Binding the manganese transport regulator with a helical minibinder

The target is the manganese transport regulator of an unclassified Paenibacillus. Its site is largely helical, with a hydrophobic patch bordered by serines, a threonine, charged side chains and exposed backbone.

Target sequence: MKLSPTMEDYLETVFLLSQEGAGARLSDIADKVGVTKASANRAVATLSSLRLVQKEHYKEIHLTPEGLAYANRIVHKHEVIKQFFMNVLLVDADIAEQDACMIEHVISSDSVRAMQQFVTNTPASNAPRSIRTNPNAD

The starting binder, 77 residues long: DKEEKIEELREILEKIDEQVMRIDASLRELMVLLREAESEEEAAEIRKKGRGAIAELKDLAKMYREVDEELEEIEEQ

Computed backbone of the complex, before any changes:
């Protein structure tokens, strides 16, 4: 299953806003993405219909196990792209972070895999984004 | 009309996707060339082309988002 770039951005936002045990609030998702609450609600409904998120008590939105796995793949792609730009293409870290954010939703898995092969022979220059388990995913 | 505009925007998204796939493939070819580079001068030229391909992907990703946002707004009406 492949989400559109816009839907991937929403899913990644849910991941980033989630804290240990707490989900993301719809208003915070809307603010982070820069859209109306109505638009964010439709996106969450779409993600829920795809079984990637679910609403819990008090309007918190949580990643399902499938949603967490998908979000971790996005975070992994981000790190691979950033490290490739920095260590192989010799791009400044701030620019590499910005560029990775912009292209991670459109670049193919084949290209990310090819980038990763180069990165495995280069020392890590920054700490990666953390990977979290979803405590409500049992 | 509204449905005609939606179809136009979706056609633009398809054309953007085609361009993304072309640049993406070009980037993979550049990665092969970089692995096989025999001098620092050759590697530097390939890196420069790689950065150019990234700039093109960035522009296409931005255009995709703008068209997708316009499509979303029309469908909200």

Binder helix 1 lies against target S108, S111 and F118, while helix 2 runs from target L89 past I103 to P5 and R42. All structures and outcomes are computed rather than measured, with effects on binding inferred from models of the complex. Each mutant is made from, and compared with, the best design so far, called the parent sequence. Mutated residues always belong to the binder.

1. M31→V shortens a side chain lying among target F84, S111, A114, M115 and F118, while Y64→W and D68→H alter a contact with target P5 and a hydrogen bond to T6, respectively. The modelled interface deteriorates. V31 reaches only the phenylalanines, W64 stays on target P5, and H68 touches target S4 and P5 without the bond. Lost packing and lost bonding may both contribute.

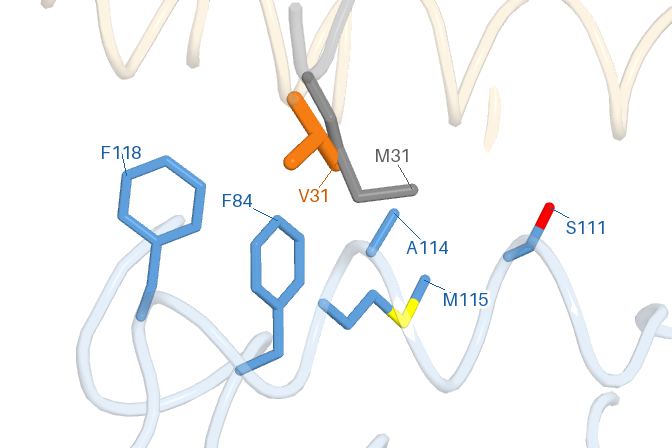
M31→V beside target F84, M115 and F118, with the old side chain gray, the new one orange and target residues blue. Only one of the repeated predictions is pictured each time, with dashes for its possible hydrogen bonds; the description keeps to bonds found in a majority of the models.

2. R47→L and R51→M replace arginines that hydrogen-bond to the backbone of target V88 and L89, respectively. The modelled interface deteriorates sharply. L47 only grazes the target, and M51 rests on target L89. Neither side chain can donate a hydrogen bond to a backbone carbonyl, a likely source of the loss.

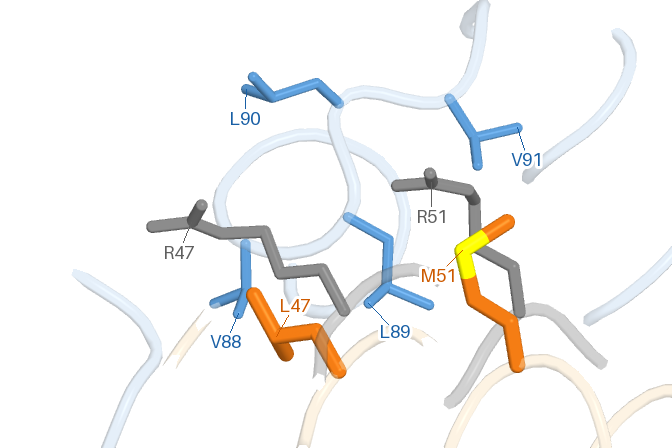
R47→L and R51→M with target V88, L89, L90 and V91.

3. L34→W, Y64→A and E72→D change residues that touch target F118, P5 and, marginally, R42. Together they make the modelled interface deteriorate. W34 adds target V88, but A64 and D72 have no stable partner, and binder R47 loses its backbone bond. The added bulk apparently cannot offset these losses.

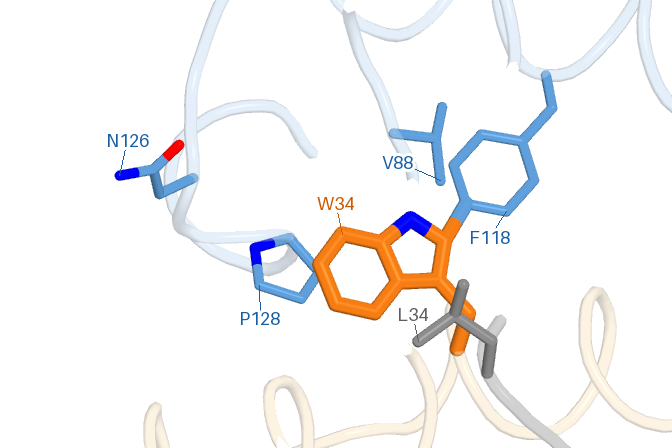
L34→W near target V88 and F118.

4. R28→A, K58→E and E76→V alter polar anchors: R28 bonds to target S108 and S111, while K58 and E76 form salt bridges with target D99 and R42. The modelled interface deteriorates. A28 loses contact, V76 keeps only packing, and E58 puts a negative charge beside target D99. Repulsion is a plausible cause, though inseparable here from the lost bonds.

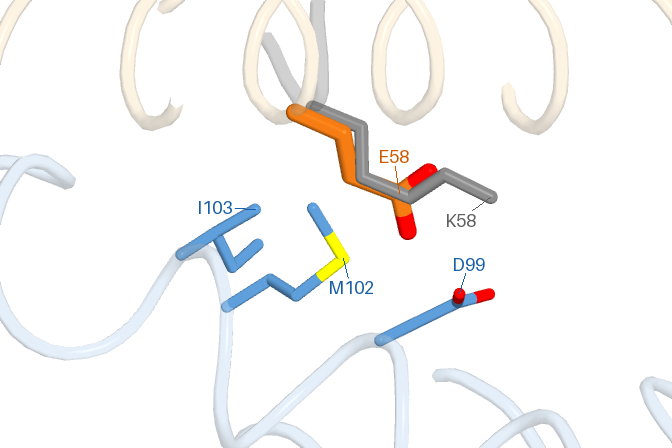
K58→E with target D99, M102 and I103.

5. V20→Y enlarges a residue resting on target V106, and R47→Y and R51→G replace the arginines bonded to target V88 and L89. A large deterioration of the modelled interface follows, and the binder shifts position. Y20 bonds to target S108, but Y47 merely touches target L89, G51 has no lasting contact, and binder R28 loses its serine bonds. Removing the backbone anchors may let the helices slide.

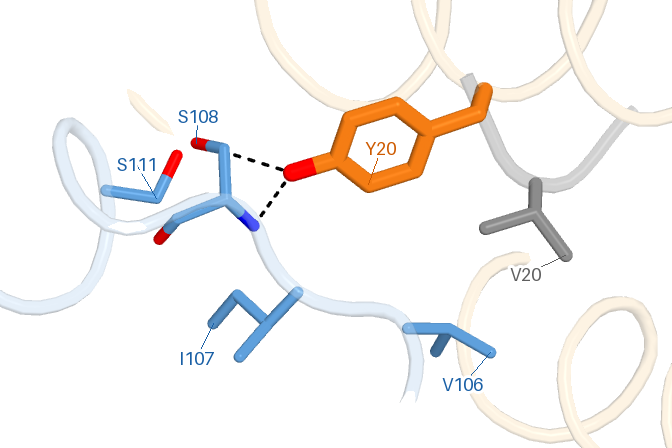
V20→Y beside target V106, I107 and S108.

6. D24→L replaces a carboxylate bonded to target S108 and S111, and Y64→K replaces the ring on target P5. In this mutant the modelled interface deteriorates. K64 still meets the proline, whereas L24 touches only target I107. Leucine offers the serine hydroxyls no partner, which probably contributes.

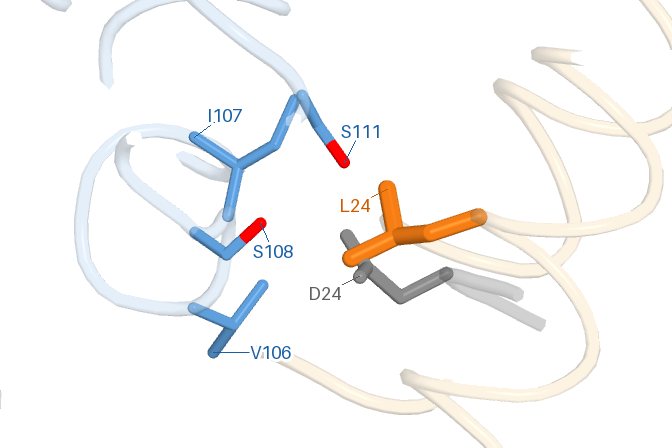
D24→L with target I107, S108 and S111.

7. R35→H and R47→H exchange the arginines on target F118 and on target V88 to L90. The modelled interface deteriorates markedly. H35 keeps target F118 and H47 keeps the backbone bond, although contact with target L90 goes, as does that of binder R51 with target V91. These modest changes do not explain so large an effect.

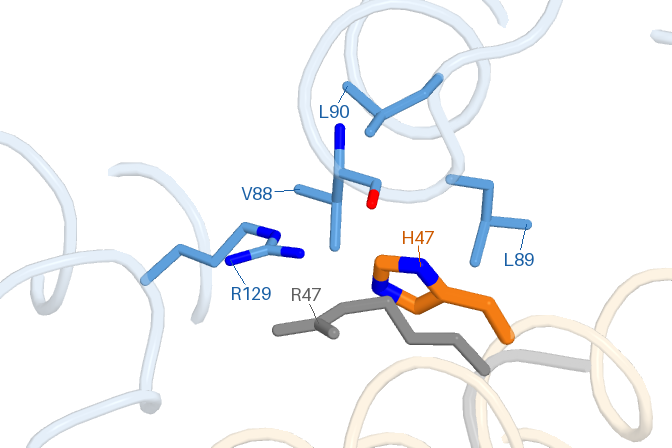
R47→H beside target V88, L89 and L90.

8. L34→V trims a side chain on target F118, and Y64→F removes the hydroxyl from the ring on target P5. The result is a steep deterioration of the modelled interface. Both new residues keep their partners, so the contacts offer no explanation. Chemically conservative mutations need not be harmless.

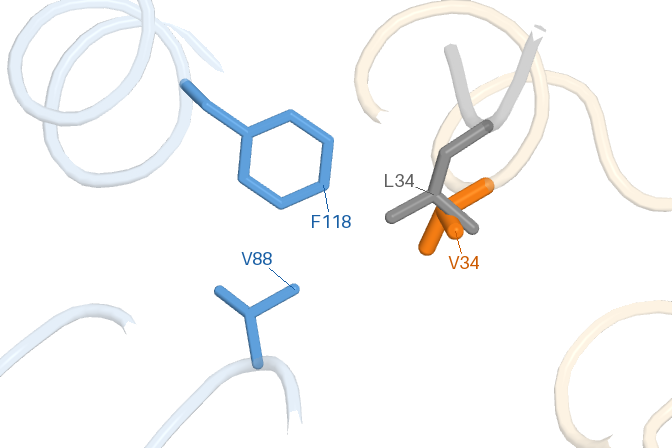
L34→V with target V88 and F118.

9. D24→T, M31→S and A61→L change the partner of target S108 and S111, the methionine between target F84 and F118, and a small residue against target V106. The modelled interface deteriorates severely, and the binder can no longer be placed reliably. New contacts cannot be read, although a small polar serine would be expected to suit the hydrophobic patch poorly.

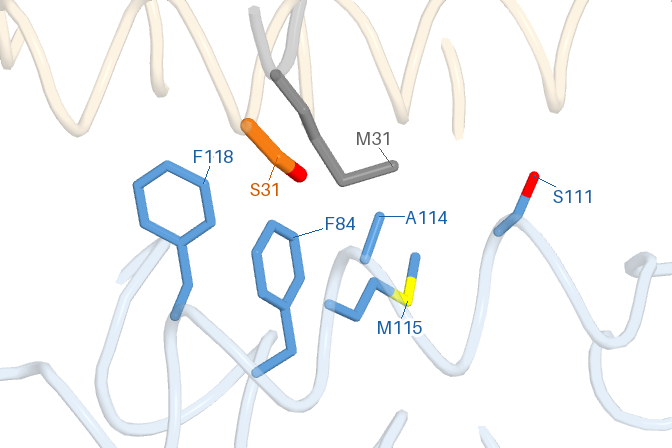
M31→S with target F84, A114, M115 and F118.

10. R35→Q alters the contact with target F118, and R47→V replaces the donor to the backbone of target V88. The modelled interface deteriorates. Q35 stays on the phenylalanine, but V47 touches only target L89, and binder R51 leaves target V91. Valine may lack the reach and polarity this edge favors.

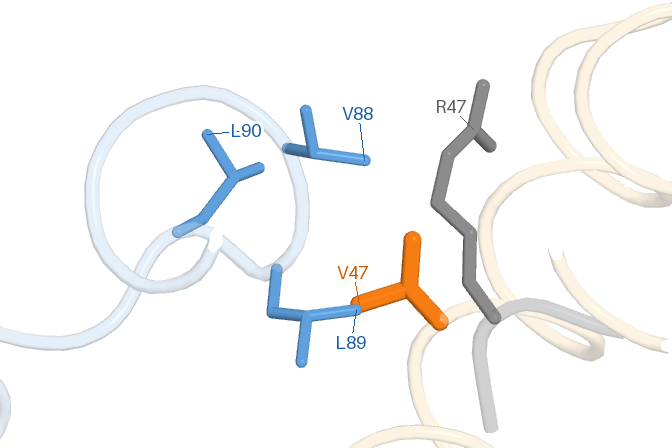
R47→V near target V88, L89 and L90.

11. R28→Q shortens a partner of target S108 and S111, and I54→M changes a residue on target F85. The modelled interface holds about level, and the parent sequence stays. Q28 retains the bond to target S111, while M54 extends to target I103 and M115. Extra packing may balance a lost bond, or neither may matter much.

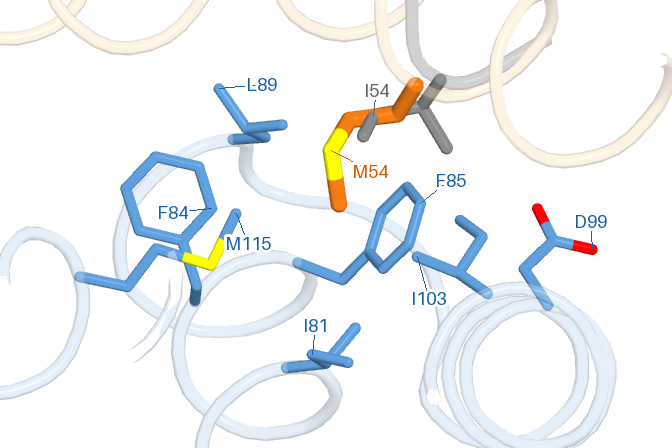
I54→M among target F85, I103 and M115.

12. D24→N and R28→I change both partners of target S108 and S111, while A61→I enlarges the residue on target V106. Here the modelled interface deteriorates. N24 bonds to the backbone of target V106, I28 only packs, and I61 spreads onto target M102 and I103. Broader packing seems not to repay disruption of the original serine network.

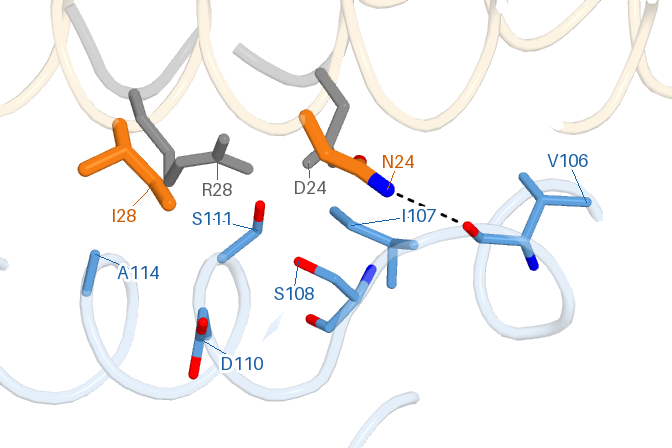
D24→N and R28→I with target V106, S108, D110 and S111.

13. L57→F enlarges a residue on target I103, and K58→R changes the salt-bridge partner of target D99. The modelled interface improves, and this mutant becomes the parent sequence. F57 covers target I103, V106 and I107, R58 preserves the bridge, and binder A61 and K62 now meet target M102. The ring plausibly fills the hydrophobic surface better, but the gain belongs to the pair.

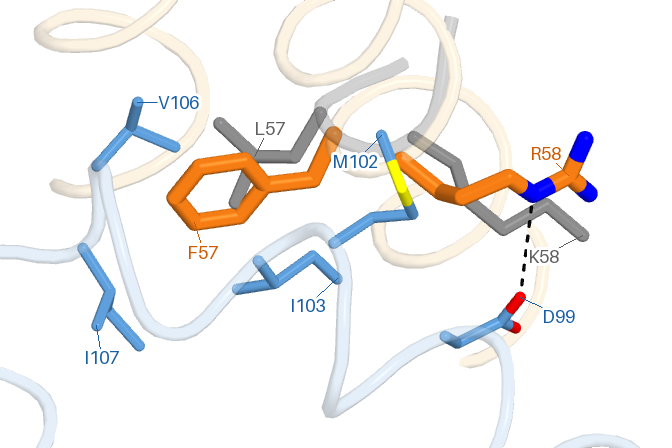
L57→F and K58→R with target D99, I103, V106 and I107.

14. D24→E lengthens the acid bonded to target S108 and S111. It comes with E69→M and E72→M, at residues that now touch target T6, with E72 also bonded to target S4. The modelled interface improves, and all three mutations enter the parent sequence. E24 keeps the serine bonds, both methionines lie on target T6, and M72 reaches target M7, although binder R28 releases target S108. Added nonpolar contact, the longer acid or both may be responsible.

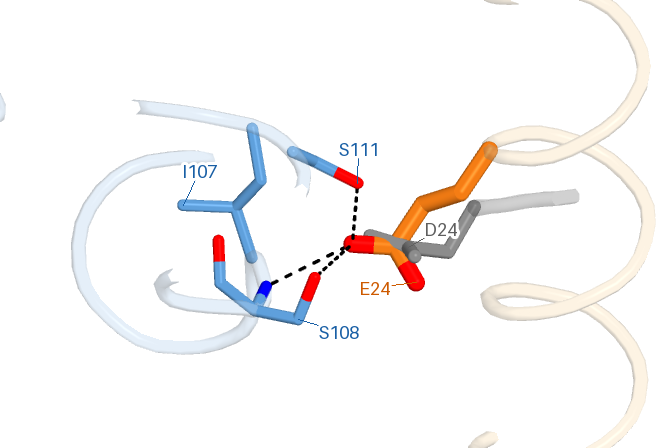
D24→E beside target I107, S108 and S111.

15. K5→R changes a residue with no stable target contact, and R35→S shortens one now bonded to the backbone of target F118 and N121. The modelled interface is essentially unchanged, so neither is kept. R5 remains unengaged, and S35 touches target F118 without the bonds. These seem dispensable, unless a new bond from binder R65 to the backbone of target V33 compensates.

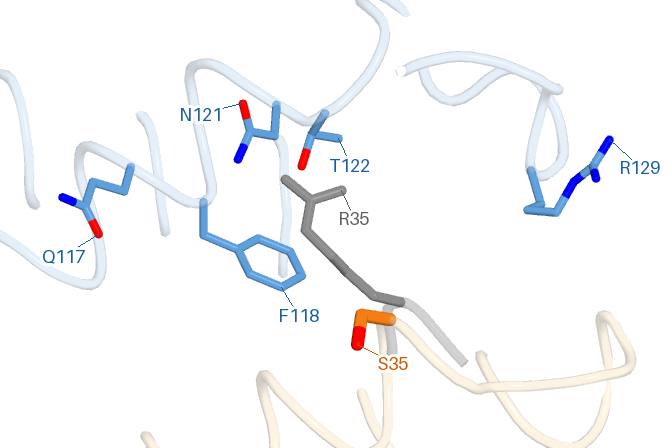
R35→S near target F118 and N121.

16. R35→S, at target F118 and N121, is combined with R47→Q, at target L89 and L90, and E76→A, at the salt bridge to target R42. Little changes in the modelled interface, and the parent sequence stands. S35 scarcely meets the target and A76 loses the bridge, while Q47 gains a bond to the backbone of target V88. The bridge, near the binder's end, may contribute little.

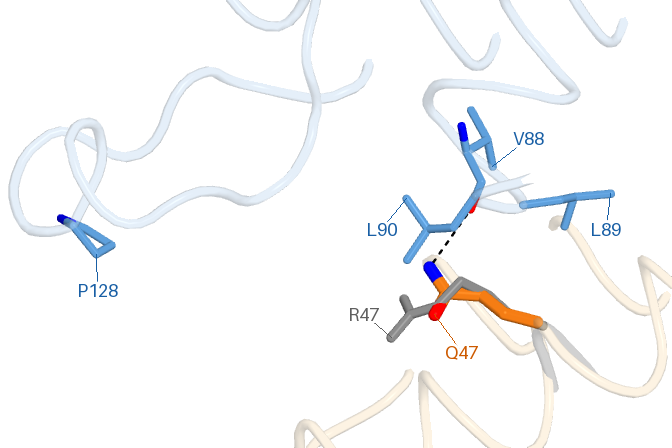
R47→Q with target V88, L89 and L90.

17. R35→E reverses the charge beside target F118 and N121, A37→G alters a loop residue without a target partner, and F57→Y adds a hydroxyl to the ring on target I103, V106 and I107. The modelled interface deteriorates. Y57 keeps those neighbors, and E35 loses the backbone bonds, as serine did without evident cost. A hydroxyl in nonpolar surroundings, the new charge or a looser loop is therefore a likelier cause.

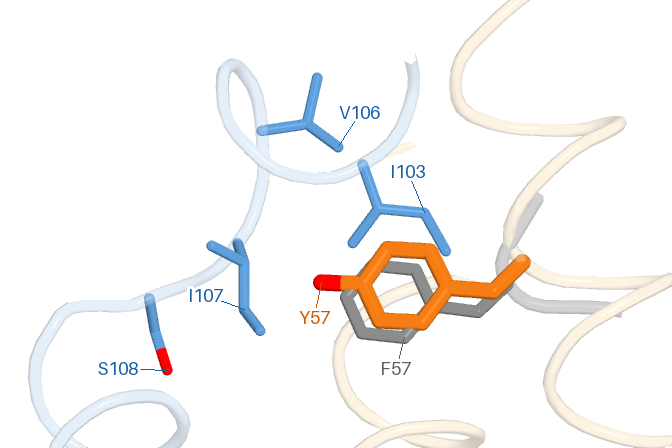
F57→Y against target I103, V106 and I107.

18. E40→D changes a residue outside the interface, F57→M replaces the ring on target I103, V106 and I107, and D68→E lengthens an acid bonded to target S4 and T6. The modelled interface fares about the same, and the parent sequence is retained. M57 keeps target I103 and I107, and E68 preserves the bonds. Each substitute probably supplies enough of the original chemistry.

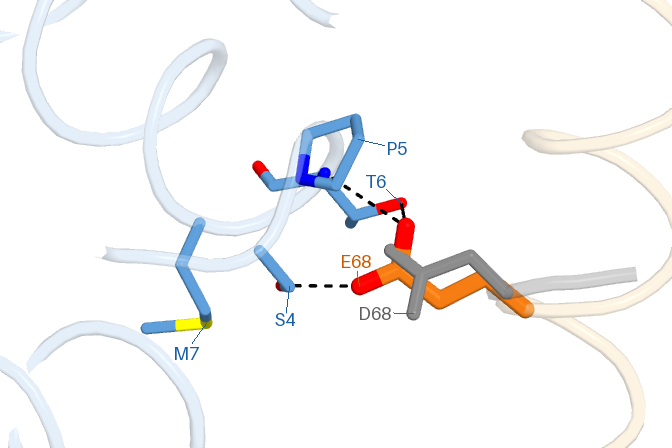
D68→E beside target S4, P5, T6 and M7.

19. Q19→K alters a residue with no regular target partner, and R47→Q replaces the arginine on target L89 and L90. The modelled interface neither improves nor deteriorates appreciably, and neither mutation is adopted. K19 stays free, while Q47 keeps the packing and bonds to the backbone of target V88. Position 47 thus appears not to need a positive charge in this parent sequence.

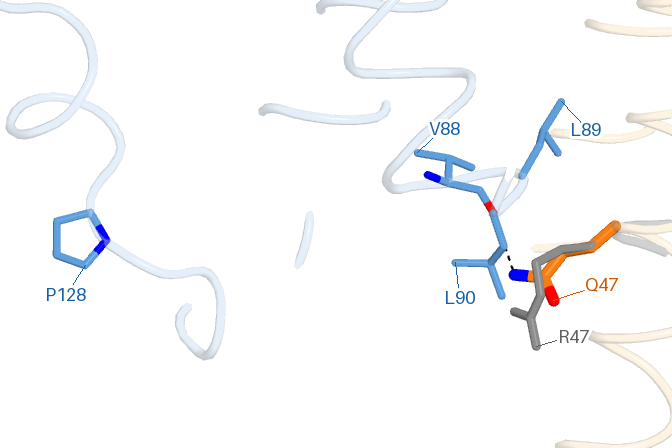
R47→Q beside target V88, L89 and L90.

The best design overall carries D24→E, L57→F, K58→R, E69→M and E72→M. Its interface is predicted with confidence and improves on that of the starting binder.

Final sequence: DKEEKIEELREILEKIDEQVMRIEASLRELMVLLREAESEEEAAEIRKKGRGAIAEFRDLAKMYREVDMELMEIEEQ

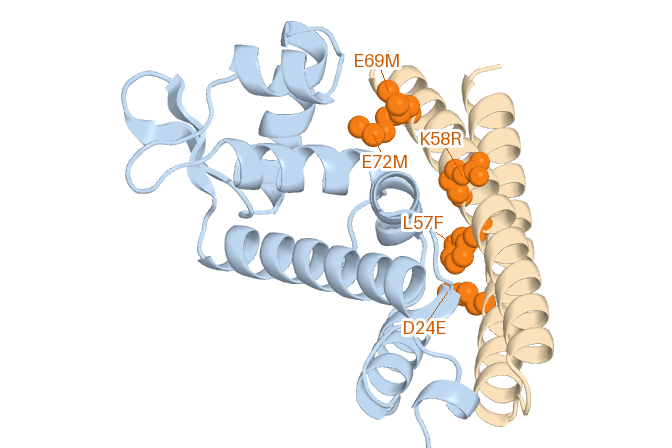
The whole final complex, with the target pale blue, the binder pale orange and side chains that differ from the start as orange spheres.

The predictions favor a hydrophobic center with polar anchors around it, although every mutant combines mutations, so individual preferences remain inferences. In the center, binder M31 supplies a long nonpolar side chain for target F84, M115 and F118, supported by binder L34 and I54. Binder position 57 suits phenylalanine against target I103, V106 and I107, with methionine apparently tolerated.

Around that center, the models favor an acid at binder position 24 for target S108 and S111, a positive charge at 58 for target D99, and an acid at 68 for target S4 and T6, with methionines nearby at 69 and 72. The backbone of target V88 and L89 suits long hydrogen-bond donors: arginine at binder position 51, and arginine or glutamine at 47. Binder Y64 is best retained on target P5, since every mutant replacing it fares worse, whereas binder R35 and E76 can give way to serine and alanine.

The changes to avoid, as the predictions have it, are shortening binder residues 31 or 34, placing an acid opposite target D99, and putting purely nonpolar side chains at binder positions 24, 28, 47 or 51, where the target offers hydroxyls and backbone for hydrogen bonding.